# Fitting a helical minibinder to a Mucispirillum response regulator

How does a small protein cover an oily patch that has acidic groups around its edge? That was the problem posed by this site on a response regulator from Mucispirillum. A helix displayed alanine, isoleucine, leucine and tyrosine, flanked by carboxylates and by a loop with exposed backbone. Nothing was tested at the bench: the structures and all effects on binding were predicted by a model.

The target sequence: MEAKKILVITNDDDVFAKLHFEFDANKYMLQRVSNPLLSVEVLNNNDYYAVVADLSMKEIYMVDMLNNIGFIHTNMPVVLLSSNITADDILLTYEFGFLEILPKDYKKGEVRKLIEEAVVNK

The starting minibinder, 84 residues long: MSEEERRRRRRRRRRFIARLSSGGSDRLFRRLFEHFKGNPDEVEDFVERIEKRFKDDDDEADDLIFNFFKKLVKLIIEEAKDDD

Co-folded model of the target and the binder:
């Protein structure tokens, strides 16, 4: 009966809807946050199975939020999404210890598969 | 450069080195290599940014990071020659 909580940090309704379709509601509970500062607070007060963070949000505290996640939540899978992935974005993903960075038009199921595989392989 | 920014840079660098040492280097290498195959024009600018980012530090950790990127660049250049 334990739904696995996924935190989704995005202000894009299509991103959230796509992820919601991808994760089985009988197994997962998706929670959306669209503010990087609130994301830090929510992560400090709750346990999440994984995080999906949308870099296309042009919020002033996005880098600080990502650094906080990577520093404090070292065993929690994190997947980044972006509308324009650069080599610098890939490097930052690895520097923070995140699983992967994918385009926002990623193939349905790819995010769920990455997260599930990361948990099994730990 | 602010003191806070220098502290963040040192922390990121230490975490990156730890991940490279724990076996993450092959995954990062393959991911960047795949990216540059699809985006070859990014290579020179990326290398210049990496060289600038790590050139100012005088410790052994920077040598490890720099050598990783030198190897990556060498292999990307060799792949470009083989496509001719």

At the outset, the binder's first three helices made most of the contacts, gathered around target A87, I90, L91 and Y94. Arginines reached out to target D64, D88, E95 and E100. A script chose the mutations, all in the binder, and each design was compared with its parent sequence, the best one up to that point.

## 1. R31K and I50M

We began with R31K and I50M. Binder R31, in helix 2, lay against target I90, formed a salt bridge with E100 and hydrogen-bonded to the I101 backbone. Binder I50, in helix 3, only grazed target L91.

Predicted binding was essentially unchanged, so the parent sequence stayed. The lysine reproduced all of the arginine's interactions, and the methionine settled against target L91, with no evident net benefit.

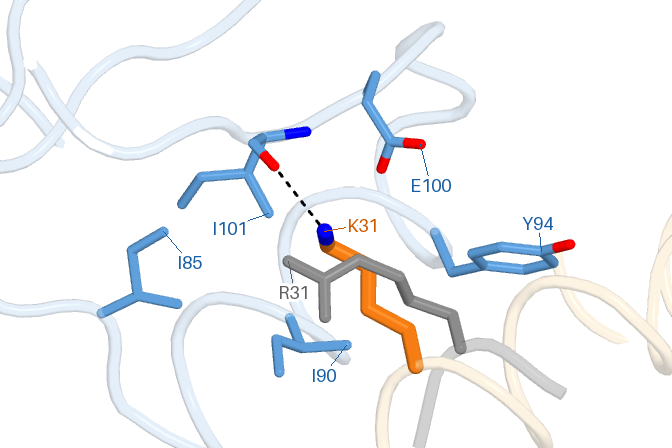
R31K near target I90, E100 and I101, with the old side chain gray, the new one orange and target residues blue. Only one of the repeated predictions is pictured each time, with dashes for its possible hydrogen bonds; the discussion ignores those that don't recur across predictions.

## 2. K52E

K52E reversed a charge in helix 3, where the lysine had no lasting contact with the target.

The calculation showed no real preference, and the mutation was dropped. The glutamate found no partner either, which probably explains the tolerance, although binder F69 lost touch with target L91.

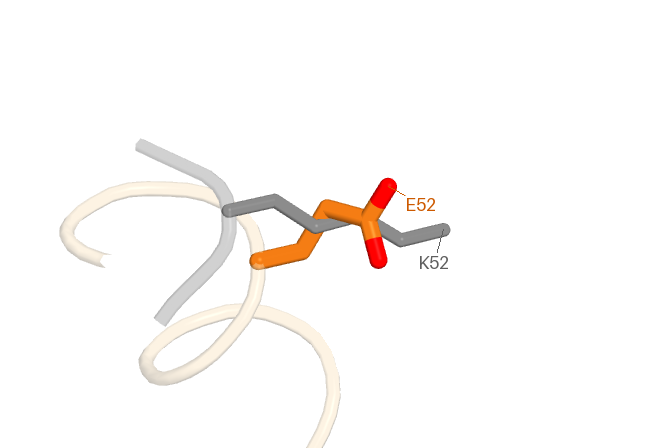
K52E, with no target residue close enough to be drawn.

## 3. R27K and R31A

R27K and R31A replaced two arginines of helix 2. R27 had hydrogen-bonded to the backbone of target F98 and L99, while R31 engaged target I90, E100 and I101.

Predicted binding held about level, and neither mutation was kept. Binder A31 merely brushed the target, but K27 lay on target Y94, bonded to the L99 backbone and formed a salt bridge with E100. One basic residue may have covered for the other.

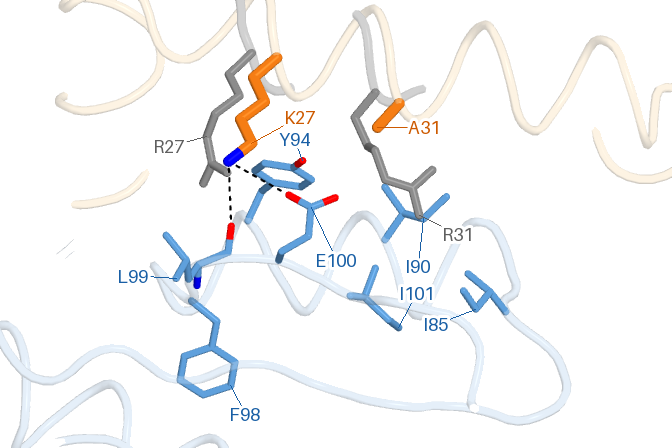
R27K and R31A near target I90, Y94, F98, L99, E100 and I101.

## 4. F16Y and L32F

Next came F16Y in helix 1 and L32F in helix 2. Binder F16 had rested on target L91 and E95, and binder L32 on target A87 and I90.

This design was strongly disfavored by the calculation and was discarded. It had no reliable bound arrangement to inspect. An added hydroxyl or a bulkier ring could have disturbed a close fit, but the two effects could not be separated.

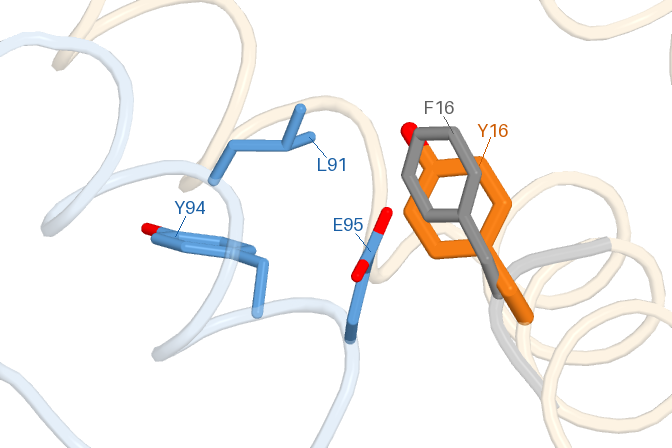
F16Y, laid onto the earlier design's pose, near target L91, Y94 and E95.

## 5. R19A and L32H

This design combined R19A with L32H. Binder R19, in helix 1, had lain over target Y94 and G97 and bonded to the backbone of E95 and F96. Binder L32 covered target A87 and I90.

Predicted binding was much weaker, so the parent sequence stood. The model could not place the binder with confidence. A polar ring plausibly suited the nonpolar patch poorly, though the shortened arginine might also have contributed.

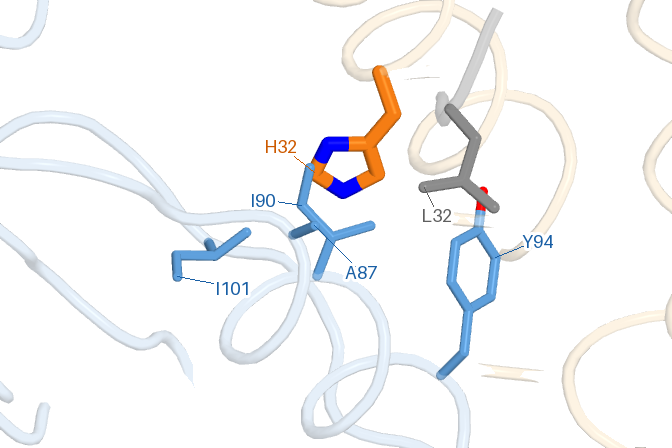
L32H near target A87, I90, Y94 and I101.

## 6. L28I and F36N

L28I and F36N both fell in helix 2, where the leucine had touched target Y94 and the phenylalanine target A87.

The calculation disfavored the pair, and we left it behind. The binding geometry became uncertain. Isoleucine branches closer to the backbone than leucine, and asparagine is small and polar, so either might have loosened the hydrophobic packing.

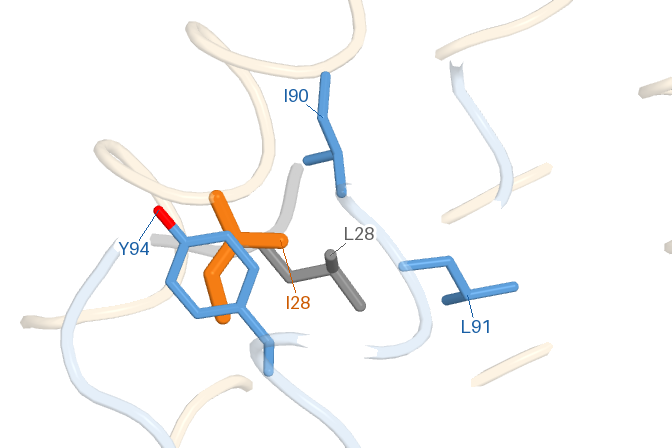
L28I near target I90, L91 and Y94.

## 7. F46R and R53K

In helix 3, the mutations were F46R and R53K. Binder F46 had spanned target A87, D88 and L91, and R53 had paired with target E95.

Predicted binding was weaker, and the design was set aside. No dependable complex emerged. Putting a charge over nonpolar surface seemed the likelier cost, even with target D88 nearby, but the lysine's shorter reach could not be excluded.

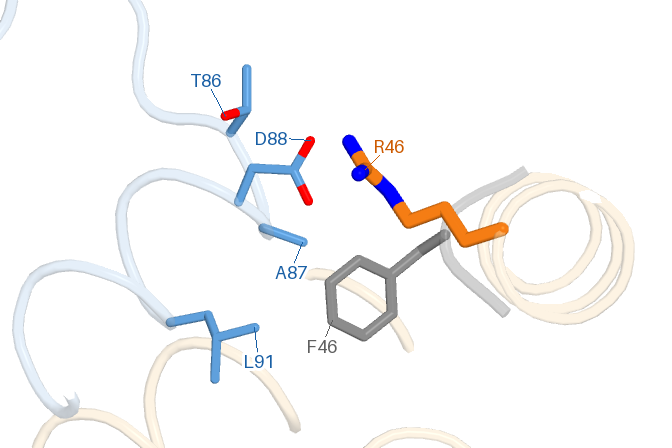
F46R, laid onto the earlier design's pose, near target T86, A87, D88 and L91.

## 8. H35Y and D63K

Here H35Y was paired with D63K. Binder H35, in helix 2, had sat on target T86, A87 and I90 and hydrogen-bonded to the A87 backbone. Binder D63, in helix 4, had no steady partner on the target.

Predicted binding was stronger, and this became the parent sequence. The tyrosine covered the same residues without the hydrogen bond, while the lysine stayed clear of the target. A larger ring may have packed better, or the added positive charge may have suited an acidic target; neither was tried alone.

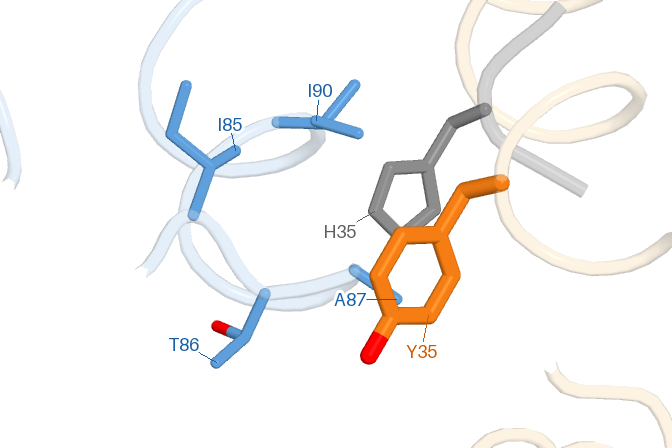
H35Y near target I85, T86, A87 and I90.

## 9. L20V and L32V

L20V and L32V each shortened a leucine. Binder L20, in helix 1, had just reached target Y94, whereas L32 lay against target A87 and I90.

The calculation came down heavily against this design, and it was not kept. Its placement on the target was unresolved. Position 32 had now figured in three large losses, suggesting a need for leucine's shape, but always alongside another mutation.

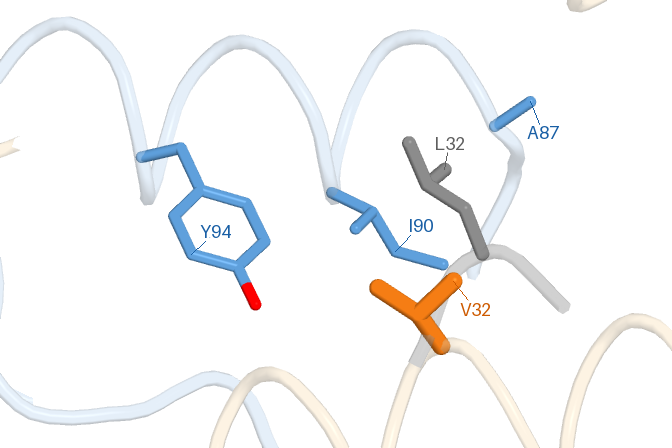
L32V near target A87, I90 and Y94.

## 10. V47L

V47L enlarged a helix 3 residue that made no regular contact with the target.

Predicted binding hardly moved, so the valine remained. The leucine also stayed out of the interface, where an extra carbon apparently mattered little.

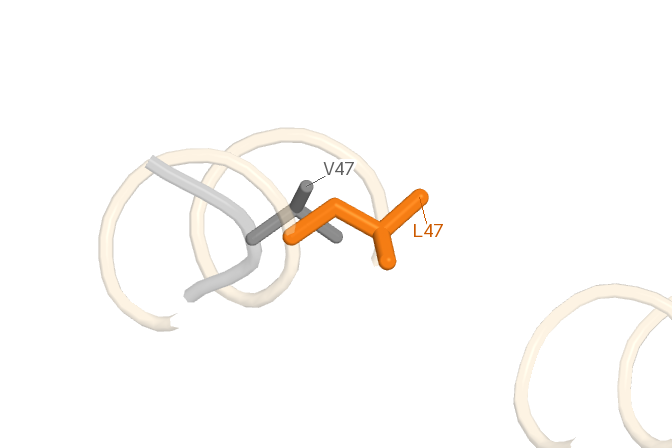
V47L, with no target residue near enough to be shown.

## 11. L32I

L32I, on its own, exchanged the leucine on target A87 and I90 for its isomer.

Predicted binding was far weaker, and the leucine was retained. The isoleucine touched target I90 and L91 but no longer A87. Binder R19 lost its bond to the target E95 backbone, and binder F54 lost contact with target L91 and E95. With size and hydrophobicity nearly constant, shape was the likely cause, which would also fit the losses with phenylalanine, histidine and valine.

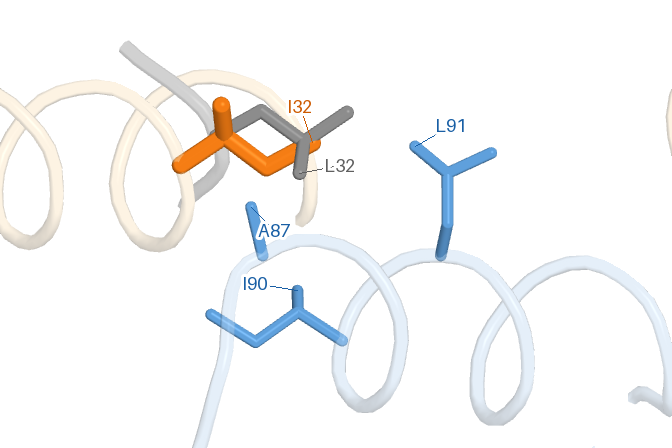
L32I near target A87, I90 and L91.

## 12. L28Q and R49H

We then examined L28Q and R49H. In this parent sequence, L28 lay across target I90, L91 and Y94, and R49, in helix 3, formed a salt bridge with target D88.

The pair was sharply disfavored by the calculation and went no further. No convincing pose was found. An amide on a hydrophobic patch could have been costly, as could a short, mostly neutral histidine facing the aspartate.

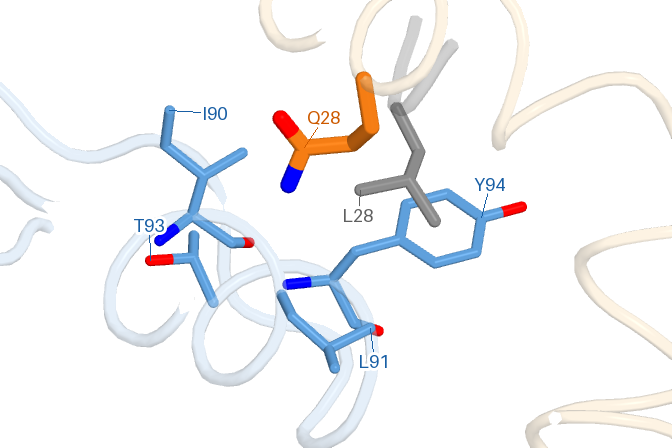
L28Q, laid onto the earlier design's pose, near target I90, L91, T93 and Y94.

## 13. F16M

F16M replaced a ring that, in the current parent sequence, contacted target L91, Y94 and E95.

Predicted binding was weaker, so the phenylalanine stayed. The methionine touched only target E95. Binder R19 also lost its backbone bonds to target Y94 and E95, and binder F54 came away from target L91. The flexible, unbranched chain may have supported this cluster less well.

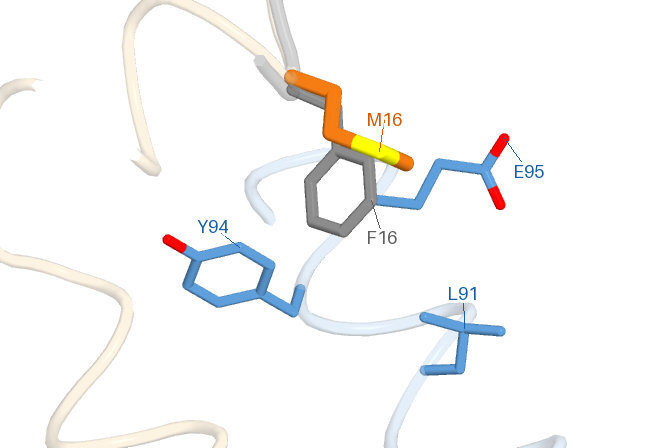
F16M near target L91, Y94 and E95.

## 14. Y35R and F69W

Y35R and F69W altered two aromatic residues. Binder Y35 had covered target T86, A87 and I90, and F69, in helix 4, had touched target L91.

The calculation strongly disfavored the result, and the parent sequence was unchanged. Without a trustworthy complex, the cause remained open: arginine may have replaced the flat ring poorly, or tryptophan may have crowded its neighbors.

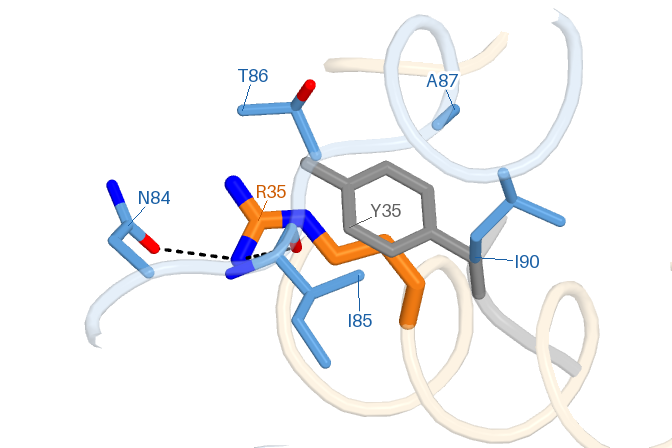
Y35R near target N84, I85, T86, A87 and I90.

## 15. R19L and G38E

The next mutations were R19L and G38E. Binder R19 had leaned on target Y94 and hydrogen-bonded to the backbone of Y94 and E95. Binder G38, in helix 2, had no persistent target contact.

This design was favored by the calculation and became the parent sequence. The leucine kept the contact with target Y94 without those hydrogen bonds, and binder R15 gained a contact with target F96. The glutamate did not engage the target. Nonpolar packing on the tyrosine may have sufficed, or replacing glycine may have steadied the helix; the credit could not be divided.

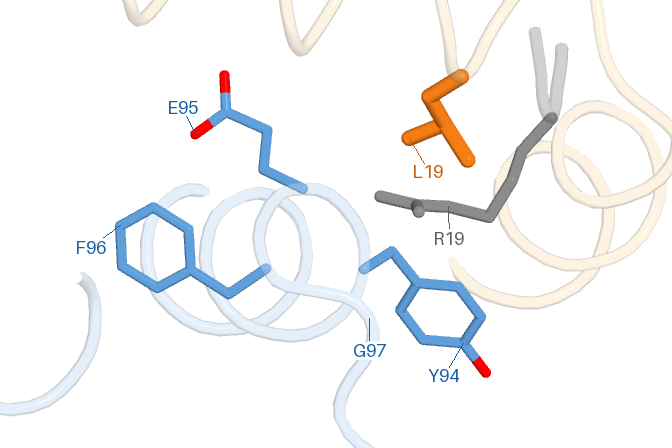
R19L near target Y94, E95, F96 and G97.

## 16. R15E and R27V

R15E and R27V each removed a positive charge. Binder R15, in helix 1, had rested on target F71 and F96, while R27 lay on target Y94 and bonded to the L99 backbone.

Predicted binding came out weaker, and both arginines were kept. The glutamate made no steady contact, and the valine touched only target Y94. Binder R12 also lost its salt bridge to target E95. Lost contacts and a more negative binder surface were both plausible causes.

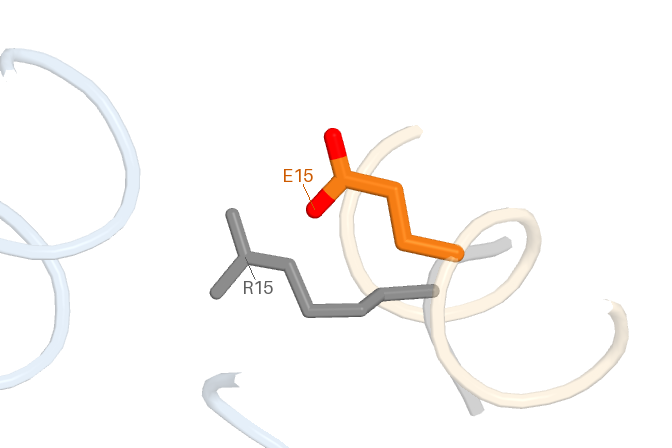
R15E, with the old binder laid onto the new pose and no target residue close enough to be drawn.

## 17. R12A and R31M

This design carried R12A and R31M. Binder R12, in helix 1, had paired with target E95. R31 had lain on target I90 and Y94, paired with E100 and bonded to the I101 backbone.

Predicted binding was much weaker, and the design was dropped. The model gave no firm placement. Since alanine had been tolerated at position 31 alongside R27K, suspicion fell on the loss of R12, or of both salt bridges together.

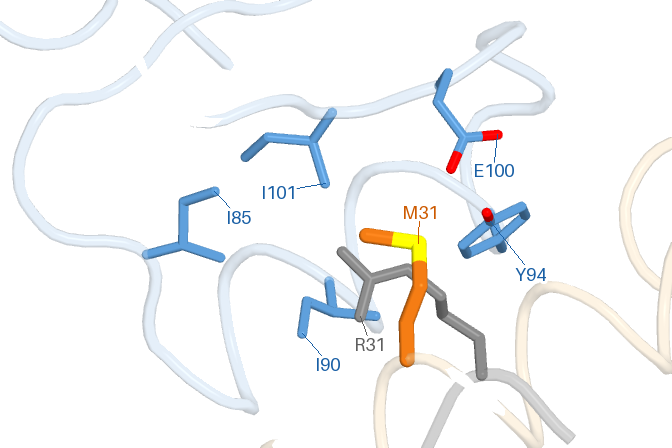
R31M near target I90, Y94, E100 and I101.

## 18. G24R

G24R added a long, basic side chain to helix 2, where the glycine had made no steady target contact.

Predicted binding was stronger, giving a new parent sequence. The arginine lay against target Y94 and L99 and hydrogen-bonded to the backbone of F98 and L99. Binder R27 gave up its own bond to target L99 and formed a salt bridge with E100. This single mutation probably helped by extending the interface and freeing its neighbor to pair with the acid.

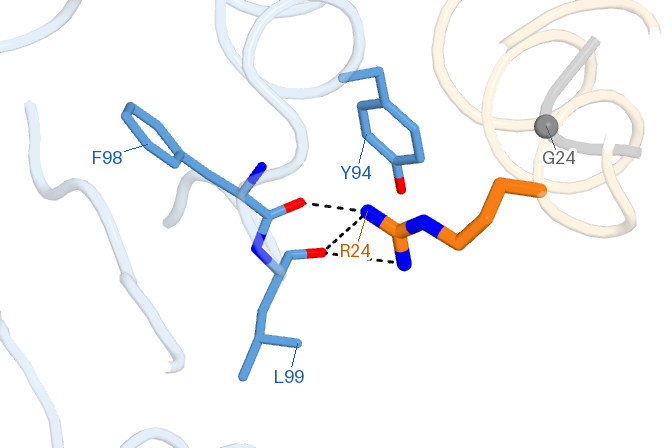
G24R near target Y94, F98 and L99.

## 19. F16L and V73A

F16L was combined with V73A. By now binder F16 rested only on target L91, and V73, in helix 4, had no regular target contact.

The calculation was indifferent, so the parent sequence stayed. The leucine only skimmed target L91 and E95, and the alanine stayed out of contact. Binder F69 gained a contact with target L91 as F46 and I50 lost theirs. A ring at position 16 thus seemed dispensable in this setting, despite the earlier loss with methionine.

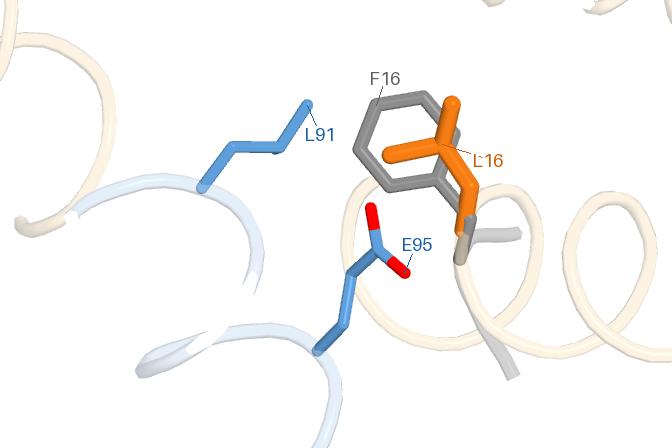
F16L near target L91 and E95.

## What this target wants from a binder

The best design was number 18, carrying R19L, G24R, H35Y, G38E and D63K. Its predicted binding was far stronger than at the start, and its interface was modelled with confidence.

The final sequence: MSEEERRRRRRRRRRFIALLSSGRSDRLFRRLFEYFKENPDEVEDFVERIEKRFKDDDDEADKLIFNFFKKLVKLIIEEAKDDD

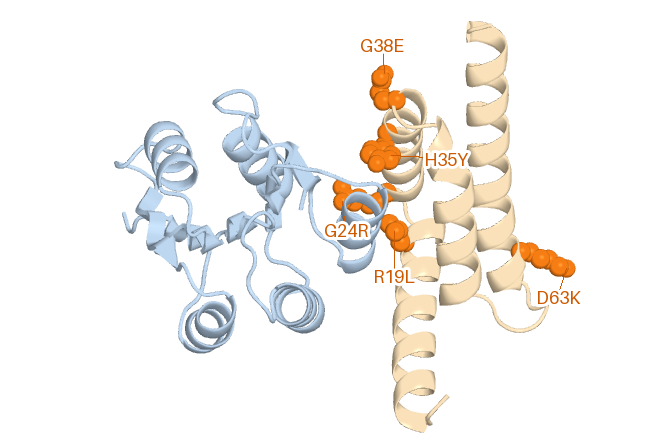
The whole final complex, with the target pale blue, the binder pale orange and the side chains that differ from the start as orange spheres.

The predictions favored a closely fitted hydrophobic center over target A87, I90, L91 and Y94. Leucine at binder position 32 was the clearest requirement, since even isoleucine was strongly disfavored. Around it, the best design kept L28, F36, F46 and I50, with F16 on target L91, where leucine appeared tolerable and methionine was disfavored. Y35 over target T86, A87 and I90, and L19 on target Y94, each arrived in a favored pair of mutations.

At the rim, the predictions favored long, basic side chains. Binder R24, reaching the backbone of target F98 and L99, was the only gain traced to a single mutation. Binder R12 paired with target E95, R49 with target D88, and R27 and R31 with target E100, while R15 lay on target F96. Lysine appeared acceptable at position 27 or 31.

The calculations argued against reshaping L32 and, less directly because the mutations came in pairs, against placing polar or charged groups in the hydrophobic center or removing two positive charges from the rim at once.